# Antibody design against tobacco glutathione S-transferase APIC

The binder covers a mostly helical surface on the C-terminal domain of glutathione S-transferase APIC from Nicotiana tabacum, where aliphatic and aromatic side chains lie among serines, glutamates and other polar residues. All structures and binding effects described here are computed, not measured.

Target sequence: DPKKMPIMSVWMEVEGQKFEPHASKLTWELGIKPIIGMTTDDDAVKESEVQLSKVLDIYETRLAESKYLGGDSFTLVDLHHIPNIYYLMSTKVKEVFDSRPRVSAWCADILARPAWVKGLEKLQK

Starting antibody Fv: VH: EVQLVESGGGLVQPGRSLRLSCTASGFNDILFDADWVRQAPGKGLEWVAEIRLKLFFYHTEYAESVKGRFTISRDDSKSIVYLQMNSLRTEDTALYYCTRHFRSGKYMPGAQEASVWGKGTTVTVSS VL: DIQMTQSPSSVSASVGDRVTITCRASQSISNDLNWYQQKPGKAPKLLIYKASNLQSGVPSRFSGSGSGTDFTLTISSLQPEDFASYFCQQIYSNTQTFGGGTKVEME

The two are predicted to dock like this:
């Protein structure tokens, strides 16, 4: 749908440039480093939480206007968030998502989608 | 301390059942796929079963040698992975390791794979 | 199932030697191959993932190469702690398989 491509491109850019770097840093510092014997960088975690909060404030506003980030249906834009959100909702960072009601509801919605199992496997690879 | 502890092994007669448990501690294991791998005395490693993390709806896969007899499951609230072994045979005799594995991917550039293994629990199937 | 043929089954070597271990897959597995080290009485330890990536904390004398069907683990200068068994593992297929193992032992 040509009319939806610019909106999707905007939110794909937001995901890739704003959400993903900070969310991935948190997942790395909190979830993976300890397993391989590396020490969590507490300052990096604090900074990433601040930056993620700013991104989620933008998402909270967007989700007041749109059911999903890219529009009224689930798209690749939403899908790209799932791996990090899945993990971070099991950590102290859960509060950052849950303090924003629309973000919290969106997280629950996108995490419950079995039809994207194959797509998630490709992203993990 | 990051560790996996297997339990439930023992000596059983052919045709009987055992349930192995694997408890994770020192890390949050919901990010990880879980596997059972066995090693018969003096032999190599044989993959037995895998259960995916909740994100992949706990999808399971089994080695052909155990399909229909073994069932892998997980309880994320207790950080435990189970292997239910039914209709045991003498060739199932082995040291059973549990594992957790994180696969790196493009969504976490720079992240490394991580693999955690327990010390194993011995299953001996003998009349 | 994808068969993994690992060779040699054993190697006698001295400290300082270059040791090469190979795995051949019965079909292409891209680069979805791991290498593990197992010392007697211990659980396996991941050395290399995705054919060539060294796991954190693994000495740089270990290296992996290959893609498709033929893969190699090299220890450039064997150290006393490297006497162990080594296994390759393919994770390309949903039904994973290990190679038969290679025991590296003191000459």
């Amino acid at each position: 749908d040509p009319k939806k491509m610019p909106i999707m491109s905007v939110w794909m850019e937001v995901e890739g440039q704003k959400f993903e770097p900070h969310a991935s840093k948190l997942t790395w510092e909190l979830g993976i480093k300890p397993i391989i014997g590396m020490t969590t960088d507490d300052d990096a975690v604090k900074e990433s939480e601040v930056q993620l909060s700013k991104v989620l404030d933008i998402y909270e506003t967007r989700l007041a206007e749109s059911k999903y980030l890219g529009g009224d249906s689930f798209t690749l834009v939403d899908l790209h968030h799932i791996p990090n959100i899945y993990y971070l909702m099991s950590t102290k960072v859960k509060e950052v998502f849950d303090s924003r009601p629309r973000v919290s509801a969106w997280c629950a919605d996108i995490l419950a989608r079995p039809a994207w199992v194959k797509g998630l496997e490709k992203l993990q690879k | 301390e990051v560790q996996l502890v297997e339990s439930g092994g023992g000596l059983v007669q052919p045709g009987r059942s055992l349930r192995l448990s694997c408890t994770a501690s020192g890390f949050n294991d919901i990010l990880f796929d879980a596997d059972w791998v066995r090693q018969a005395p003096g032999k190599g490693l044989e993959w037995v079963a895998e259960i995916r993390l909740k994100l992949f709806f706990y999808h399971t896969e089994y080695a052909e040698s155990v399909k229909g007899r073994f069932t892998i499951s997980r309880d994320d609230s207790k950080s435990i992975v189970y292997l239910q072994m039914n209709s045991l045979r003498t060739e199932d005799t082995a040291l059973y390791y549990c594992t957790r594995h994180f696969r790196s991917g493009k969504y976490m550039p720079g992240a490394q794979e991580a693999s955690v293994w327990g010390k194993g629990t011995t299953v001996t199937v003998s009349s | 199932d994808i068969q993994m043929t690992q060779s040699p089954s054993s190697v006698s070597a001295s400290v300082g030697d270059r040791v090469t271990i190979t795995c051949r897959a019965s079909q292409s597995i891209s680069n979805d191959l791991n290498w593990y080290q197992q010392k007697p009485g211990k659980a396996p330890k991941l050395l290399i993932y995705k054919a060539s990536n060294l796991q954190s904390g693994v000495p740089s004398r270990f290296s992996g190469s290959g893609s498709g069907t033929d893969f190699t683990l090299t220890i450039s200068s064997l150290q006393p702690e490297d006497f162990a068994s080594y296994f390759c593992q393919q994770i390309y297929s949903n039904t994973q398989t290990f190679g038969g193992g290679t025991k590296v032992e003191m000459e």

Binder residues are marked HC (heavy chain) or LC (light chain), and unmarked residues belong to the target. Numbering is sequential along each chain.

## Variant 1

Swapping HC phenylalanine 32 to valine, HC leucine 55 to asparagine and HC phenylalanine 56 to tyrosine lowers predicted affinity. In the starting design, HC Phe32 covers Ile32 and Ile35, HC Leu55 meets Ile82, Tyr86 and Leu120, and HC Phe56 lies along Leu120, Glu121 and Gln124. The variant cannot be placed reliably, so lost hydrophobic packing is only a possible cause. The start remains the running best.

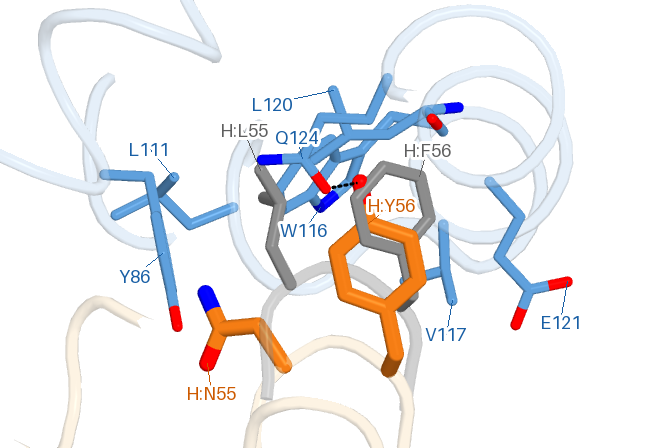
HC leucine 55 to asparagine and phenylalanine 56 to tyrosine near Tyr86, Leu120 and Gln124, with old side chains gray, new ones orange and target residues blue. Only one of the repeated predictions is pictured each time, with dashes for its possible hydrogen bonds; the discussion ignores those that don't recur across predictions.

## Variant 2

HC asparagine 28 to aspartate, HC leucine 55 to tyrosine and HC arginine 103 to serine together have a negative predicted effect. HC Asn28 originally hydrogen-bonds to Ser90, while HC Arg103 only grazes Gln124. Added charge beside Ser90 or bulk near Tyr86 could be unwelcome, but the new geometry is uncertain.

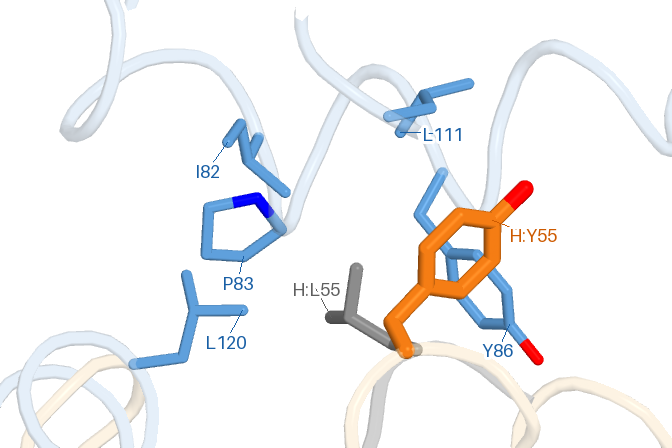
HC leucine 55 to tyrosine, overlaid on the earlier pose beside Ile82, Tyr86 and Leu120.

## Variant 3

With HC alanine 114 to lysine and LC tyrosine 92 to phenylalanine, predicted affinity is lower. HC Ala114 rests against Ile35, and LC Tyr92 scarcely reaches Lys125. No dependable pose emerges, though a long, charged side chain seems a poor partner for Ile35.

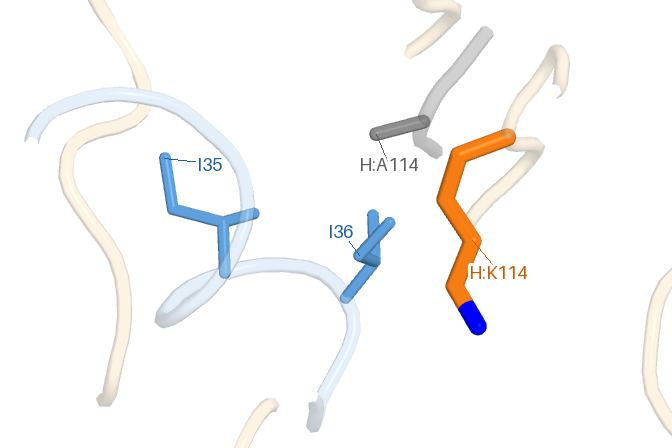
HC alanine 114 to lysine beside Ile35 and Ile36.

## Variant 4

Swapping HC leucine 53 to isoleucine, HC phenylalanine 57 to asparagine and HC tyrosine 107 to histidine gives far higher predicted affinity, making this the running best. In CDR-H2, HC Ile53 keeps the Tyr86 contact, while HC Asn57 largely gives up the old ring's packing against Pro114 and Val117.

In CDR-H3, HC Tyr107 lies against Pro83, Leu123 and Gln124, with a backbone hydrogen bond to Ser24. Its replacement instead makes backbone hydrogen bonds to Tyr87 and Gln124. HC Leu55 and HC Phe102 also gain Tyr87, although HC Arg52 and HC Phe56 lose contacts with Gln124. The smaller ring may let the loops settle around Tyr87, but no swap is tested alone.

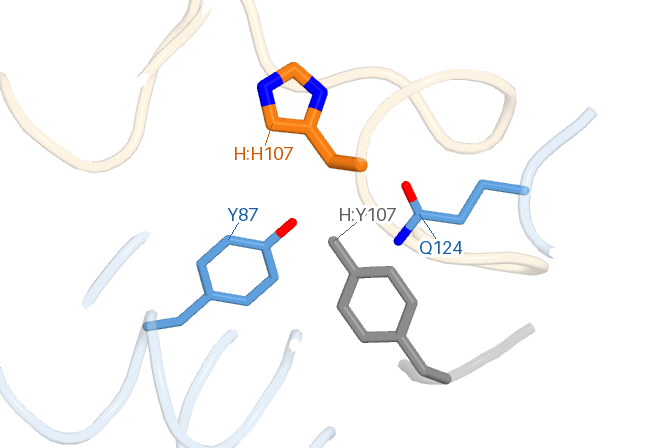
HC tyrosine 107 to histidine near Tyr87 and Gln124, with the old binder overlaid on the new pose.

## Variant 5

The predicted effect of HC alanine 114 to tryptophan and HC valine 116 to tryptophan is strongly negative relative to variant 4. There, HC Ala114 skims Ile32, Ile35 and Ile36, and HC Val116 sits against Ile35. Two indole rings may crowd this patch, though there is no trustworthy pose to confirm it.

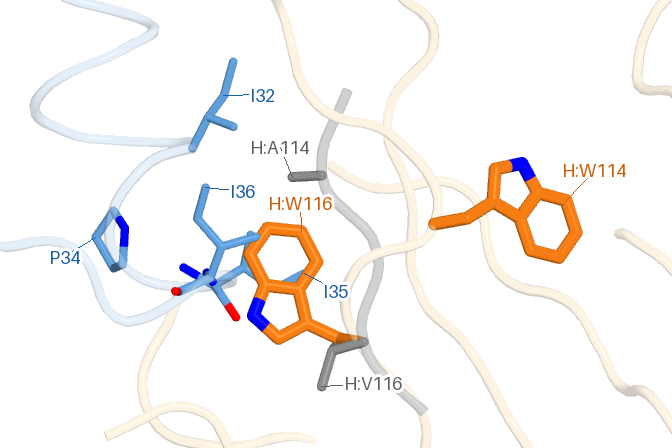
HC alanine 114 and valine 116 to tryptophan, overlaid on the earlier pose near Ile32, Ile35 and Ile36.

## Variant 6

HC asparagine 28 to glycine, HC glycine 105 to phenylalanine and HC histidine 107 to glycine lower predicted affinity. The binder shifts, and HC Phe105 reaches Pro83, Tyr87, Leu123 and Gln124, whereas the glycine made little contact. However, HC Gly28 lacks the hydrogen bonds to Ser90, and HC Gly107 lacks those to Tyr87 and Gln124. The new packing apparently fails to repay these losses.

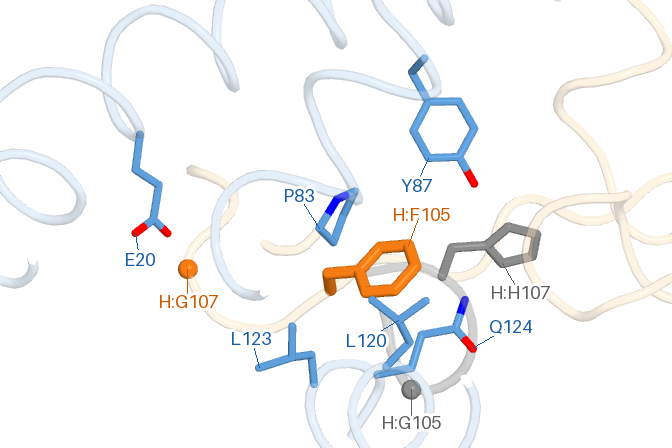
HC glycine 105 to phenylalanine and histidine 107 to glycine near Pro83, Tyr87 and Gln124, with the old binder overlaid on the new pose.

## Variant 7

Combining HC phenylalanine 56 to tyrosine with HC glutamine 112 to proline has a positive predicted effect, and both swaps join the running best. HC Tyr56 keeps Leu120 and Glu121 and adds packing and a hydrogen bond to Gln124, plausibly through its hydroxyl. HC Pro112 retains the Trp28 contact and may stiffen CDR-H3. Nearby, HC His107 gains Pro83 and now bonds to Tyr87 through its side chain. Either swap could account for the improvement.

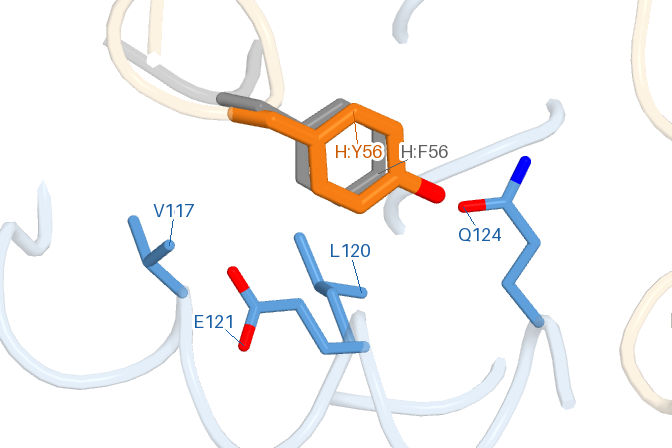
HC phenylalanine 56 to tyrosine beside Leu120, Glu121 and Gln124.

## Variant 8

After HC arginine 52 to tyrosine and HC leucine 55 to glycine, predicted affinity is far lower than for variant 7. In that design, HC Arg52 hydrogen-bonds to Gln124, and HC Leu55 nestles among Pro83, Tyr86 and Leu120. Glycine would probably leave that space empty, although the variant's placement is unresolved.

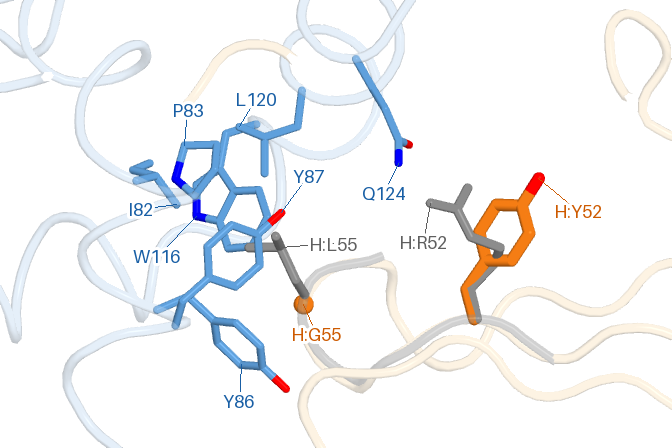
HC leucine 55 to glycine and arginine 52 to tyrosine, overlaid on the earlier pose near Tyr86, Leu120 and Gln124.

## Variant 9

HC phenylalanine 32 to tryptophan, HC leucine 55 to phenylalanine and HC glycine 105 to isoleucine have a large negative predicted effect. HC Trp32 keeps Ile32 and Ile35, HC Phe55 trades Tyr86 for Ile82 and Trp116, and HC Ile105 gains Pro83 and a backbone hydrogen bond to Gln124. The pose moves, and CDR-H1 loses contacts with Ser90 and Gly31, suggesting that the combined bulk unseats this loop.

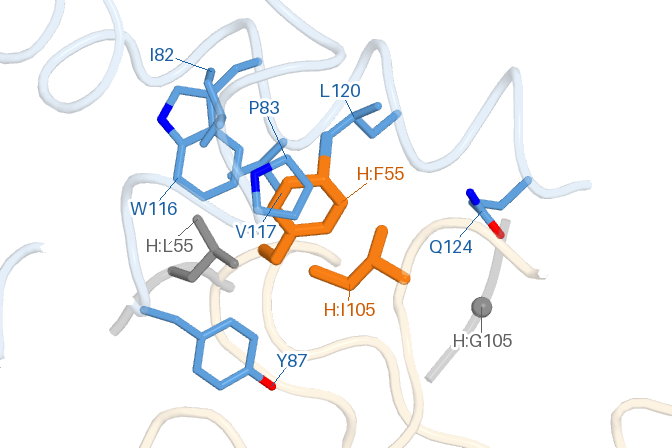
HC leucine 55 to phenylalanine and glycine 105 to isoleucine near Ile82, Pro83, Trp116 and Gln124.

## Variant 10

With HC serine 104 to histidine and HC proline 109 to histidine, predicted affinity is much lower. Local contacts do not explain it: HC His104 still only brushes Gln124, and HC His109 still meets Glu20. Farther away, hydrogen bonds from HC Asn28 to Ser90 and HC Ile30 to Tyr86 disappear, which may outweigh packing gained elsewhere.

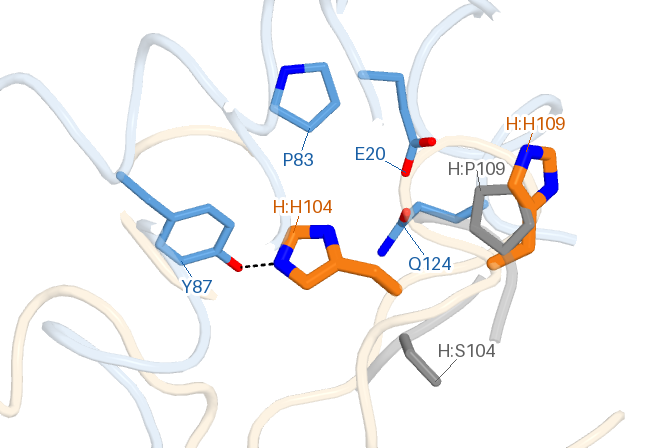
HC proline 109 and serine 104 to histidine near Glu20 and Gln124.

## Variant 11

The predicted effect of HC leucine 55 to tyrosine and HC serine 104 to threonine is sharply negative. HC Ser104 hardly contacts Gln124, so suspicion falls on fitting a larger, more polar ring into the leucine's place among Pro83, Tyr86 and Leu120. Without a reliable pose, this remains an inference.

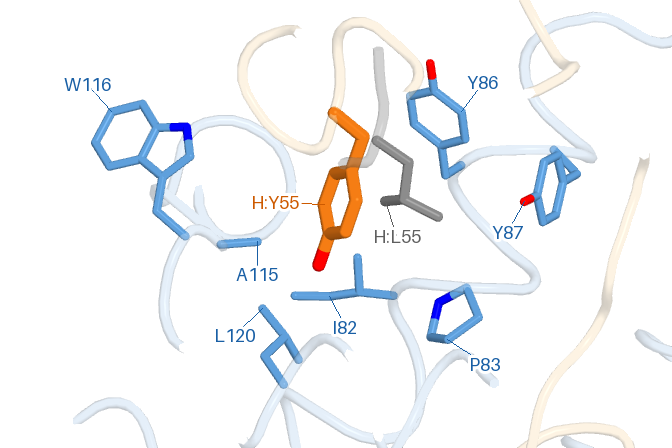
HC leucine 55 to tyrosine near Pro83, Tyr86 and Leu120.

## Variant 12

Swapping HC lysine 106 to isoleucine and HC alanine 114 to tryptophan leaves predicted affinity far lower. HC Lys106 lies along Leu123 and Lys125, with a main-chain hydrogen bond to Leu123, whereas isoleucine makes only glancing contact. HC Trp114 reaches Ile36, but this seems too little to offset that loss and the broken bonds between HC Asn28 and Ser90.

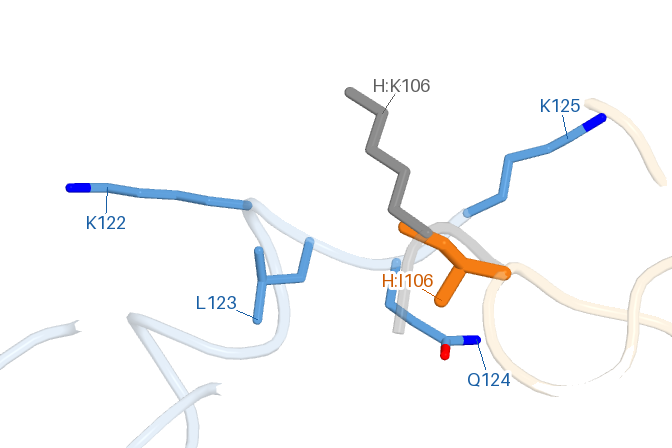
HC lysine 106 to isoleucine beside Leu123, Gln124 and Lys125.

## Variant 13

HC lysine 54 to tyrosine with HC methionine 108 to asparagine has a strongly negative predicted effect. HC Lys54 leans on Tyr86, and HC Met108 spans Ser24, Thr27 and Tyr87. A short, polar asparagine may be unable to bridge these residues, but the modelled complex is too uncertain to tell.

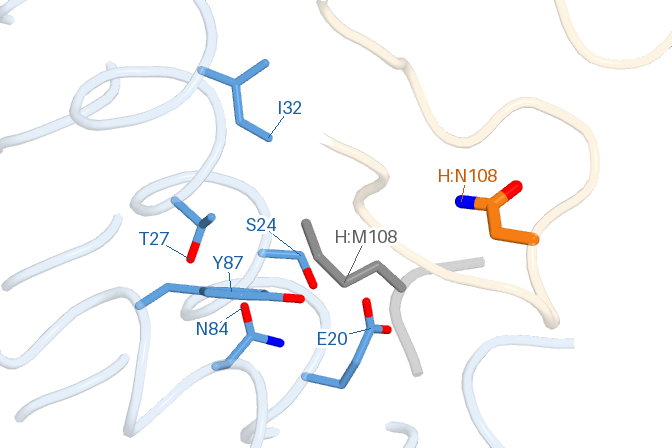
HC methionine 108 to asparagine, overlaid on the earlier pose near Ser24, Thr27 and Tyr87.

## Variant 14

For HC isoleucine 30 to asparagine, HC serine 104 to tyrosine and HC alanine 114 to methionine, predicted affinity is much lower. HC Met114 packs more fully against Ile32, Ile35 and Ile36, while HC Tyr104 stays peripheral. HC Asn30 keeps the backbone bond to Tyr86 but loses the packing against Ser90, and HC Asn28 loses its bond to the Ser90 backbone. A loosened CDR-H1 may again be the cost.

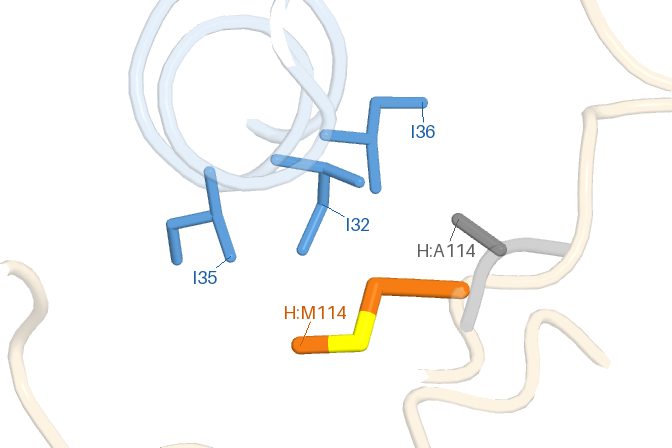
HC alanine 114 to methionine beside Ile32, Ile35 and Ile36.

## What the target wants

The overall best is variant 7, with far higher predicted affinity than the start. It carries HC Ile53, HC Tyr56, HC Asn57, HC His107 and HC Pro112.

Final sequence: VH: EVQLVESGGGLVQPGRSLRLSCTASGFNDILFDADWVRQAPGKGLEWVAEIRIKLYNYHTEYAESVKGRFTISRDDSKSIVYLQMNSLRTEDTALYYCTRHFRSGKHMPGAPEASVWGKGTTVTVSS VL: DIQMTQSPSSVSASVGDRVTITCRASQSISNDLNWYQQKPGKAPKLLIYKASNLQSGVPSRFSGSGSGTDFTLTISSLQPEDFASYFCQQIYSNTQTFGGGTKVEME

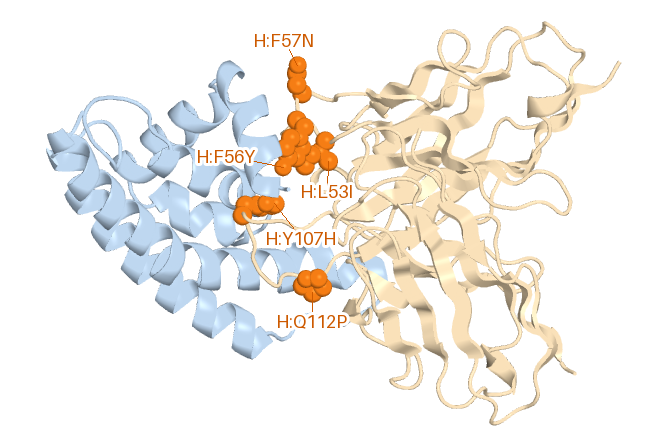
The final complex, with the target pale blue, the binder pale orange and side chains that differ from the start as orange spheres.

The predictions favor moderately sized side chains around Pro83, Tyr86 and Tyr87: aliphatic residues at HC 53 and 55, a hydrogen-bonding histidine at HC 107 and a flexible methionine at HC 108. They also favor polar anchors, from HC Asn28 to Ser90, HC Tyr56 to Gln124, and the backbones of HC Ile30 and HC Lys106 to Tyr86 and Leu123, respectively. Hydrophobic HC Phe32, HC Phe102 and HC Val116 cover the Ile32 and Ile35 patch, while HC Pro112 meets Trp28.

They disfavor the variants that replace HC Leu55, enlarge HC Gly105 or HC Ala114, or gain packing at the expense of the Ser90 hydrogen bonds. Because every variant combines swaps, these preferences are firmer for the combinations than for any single position.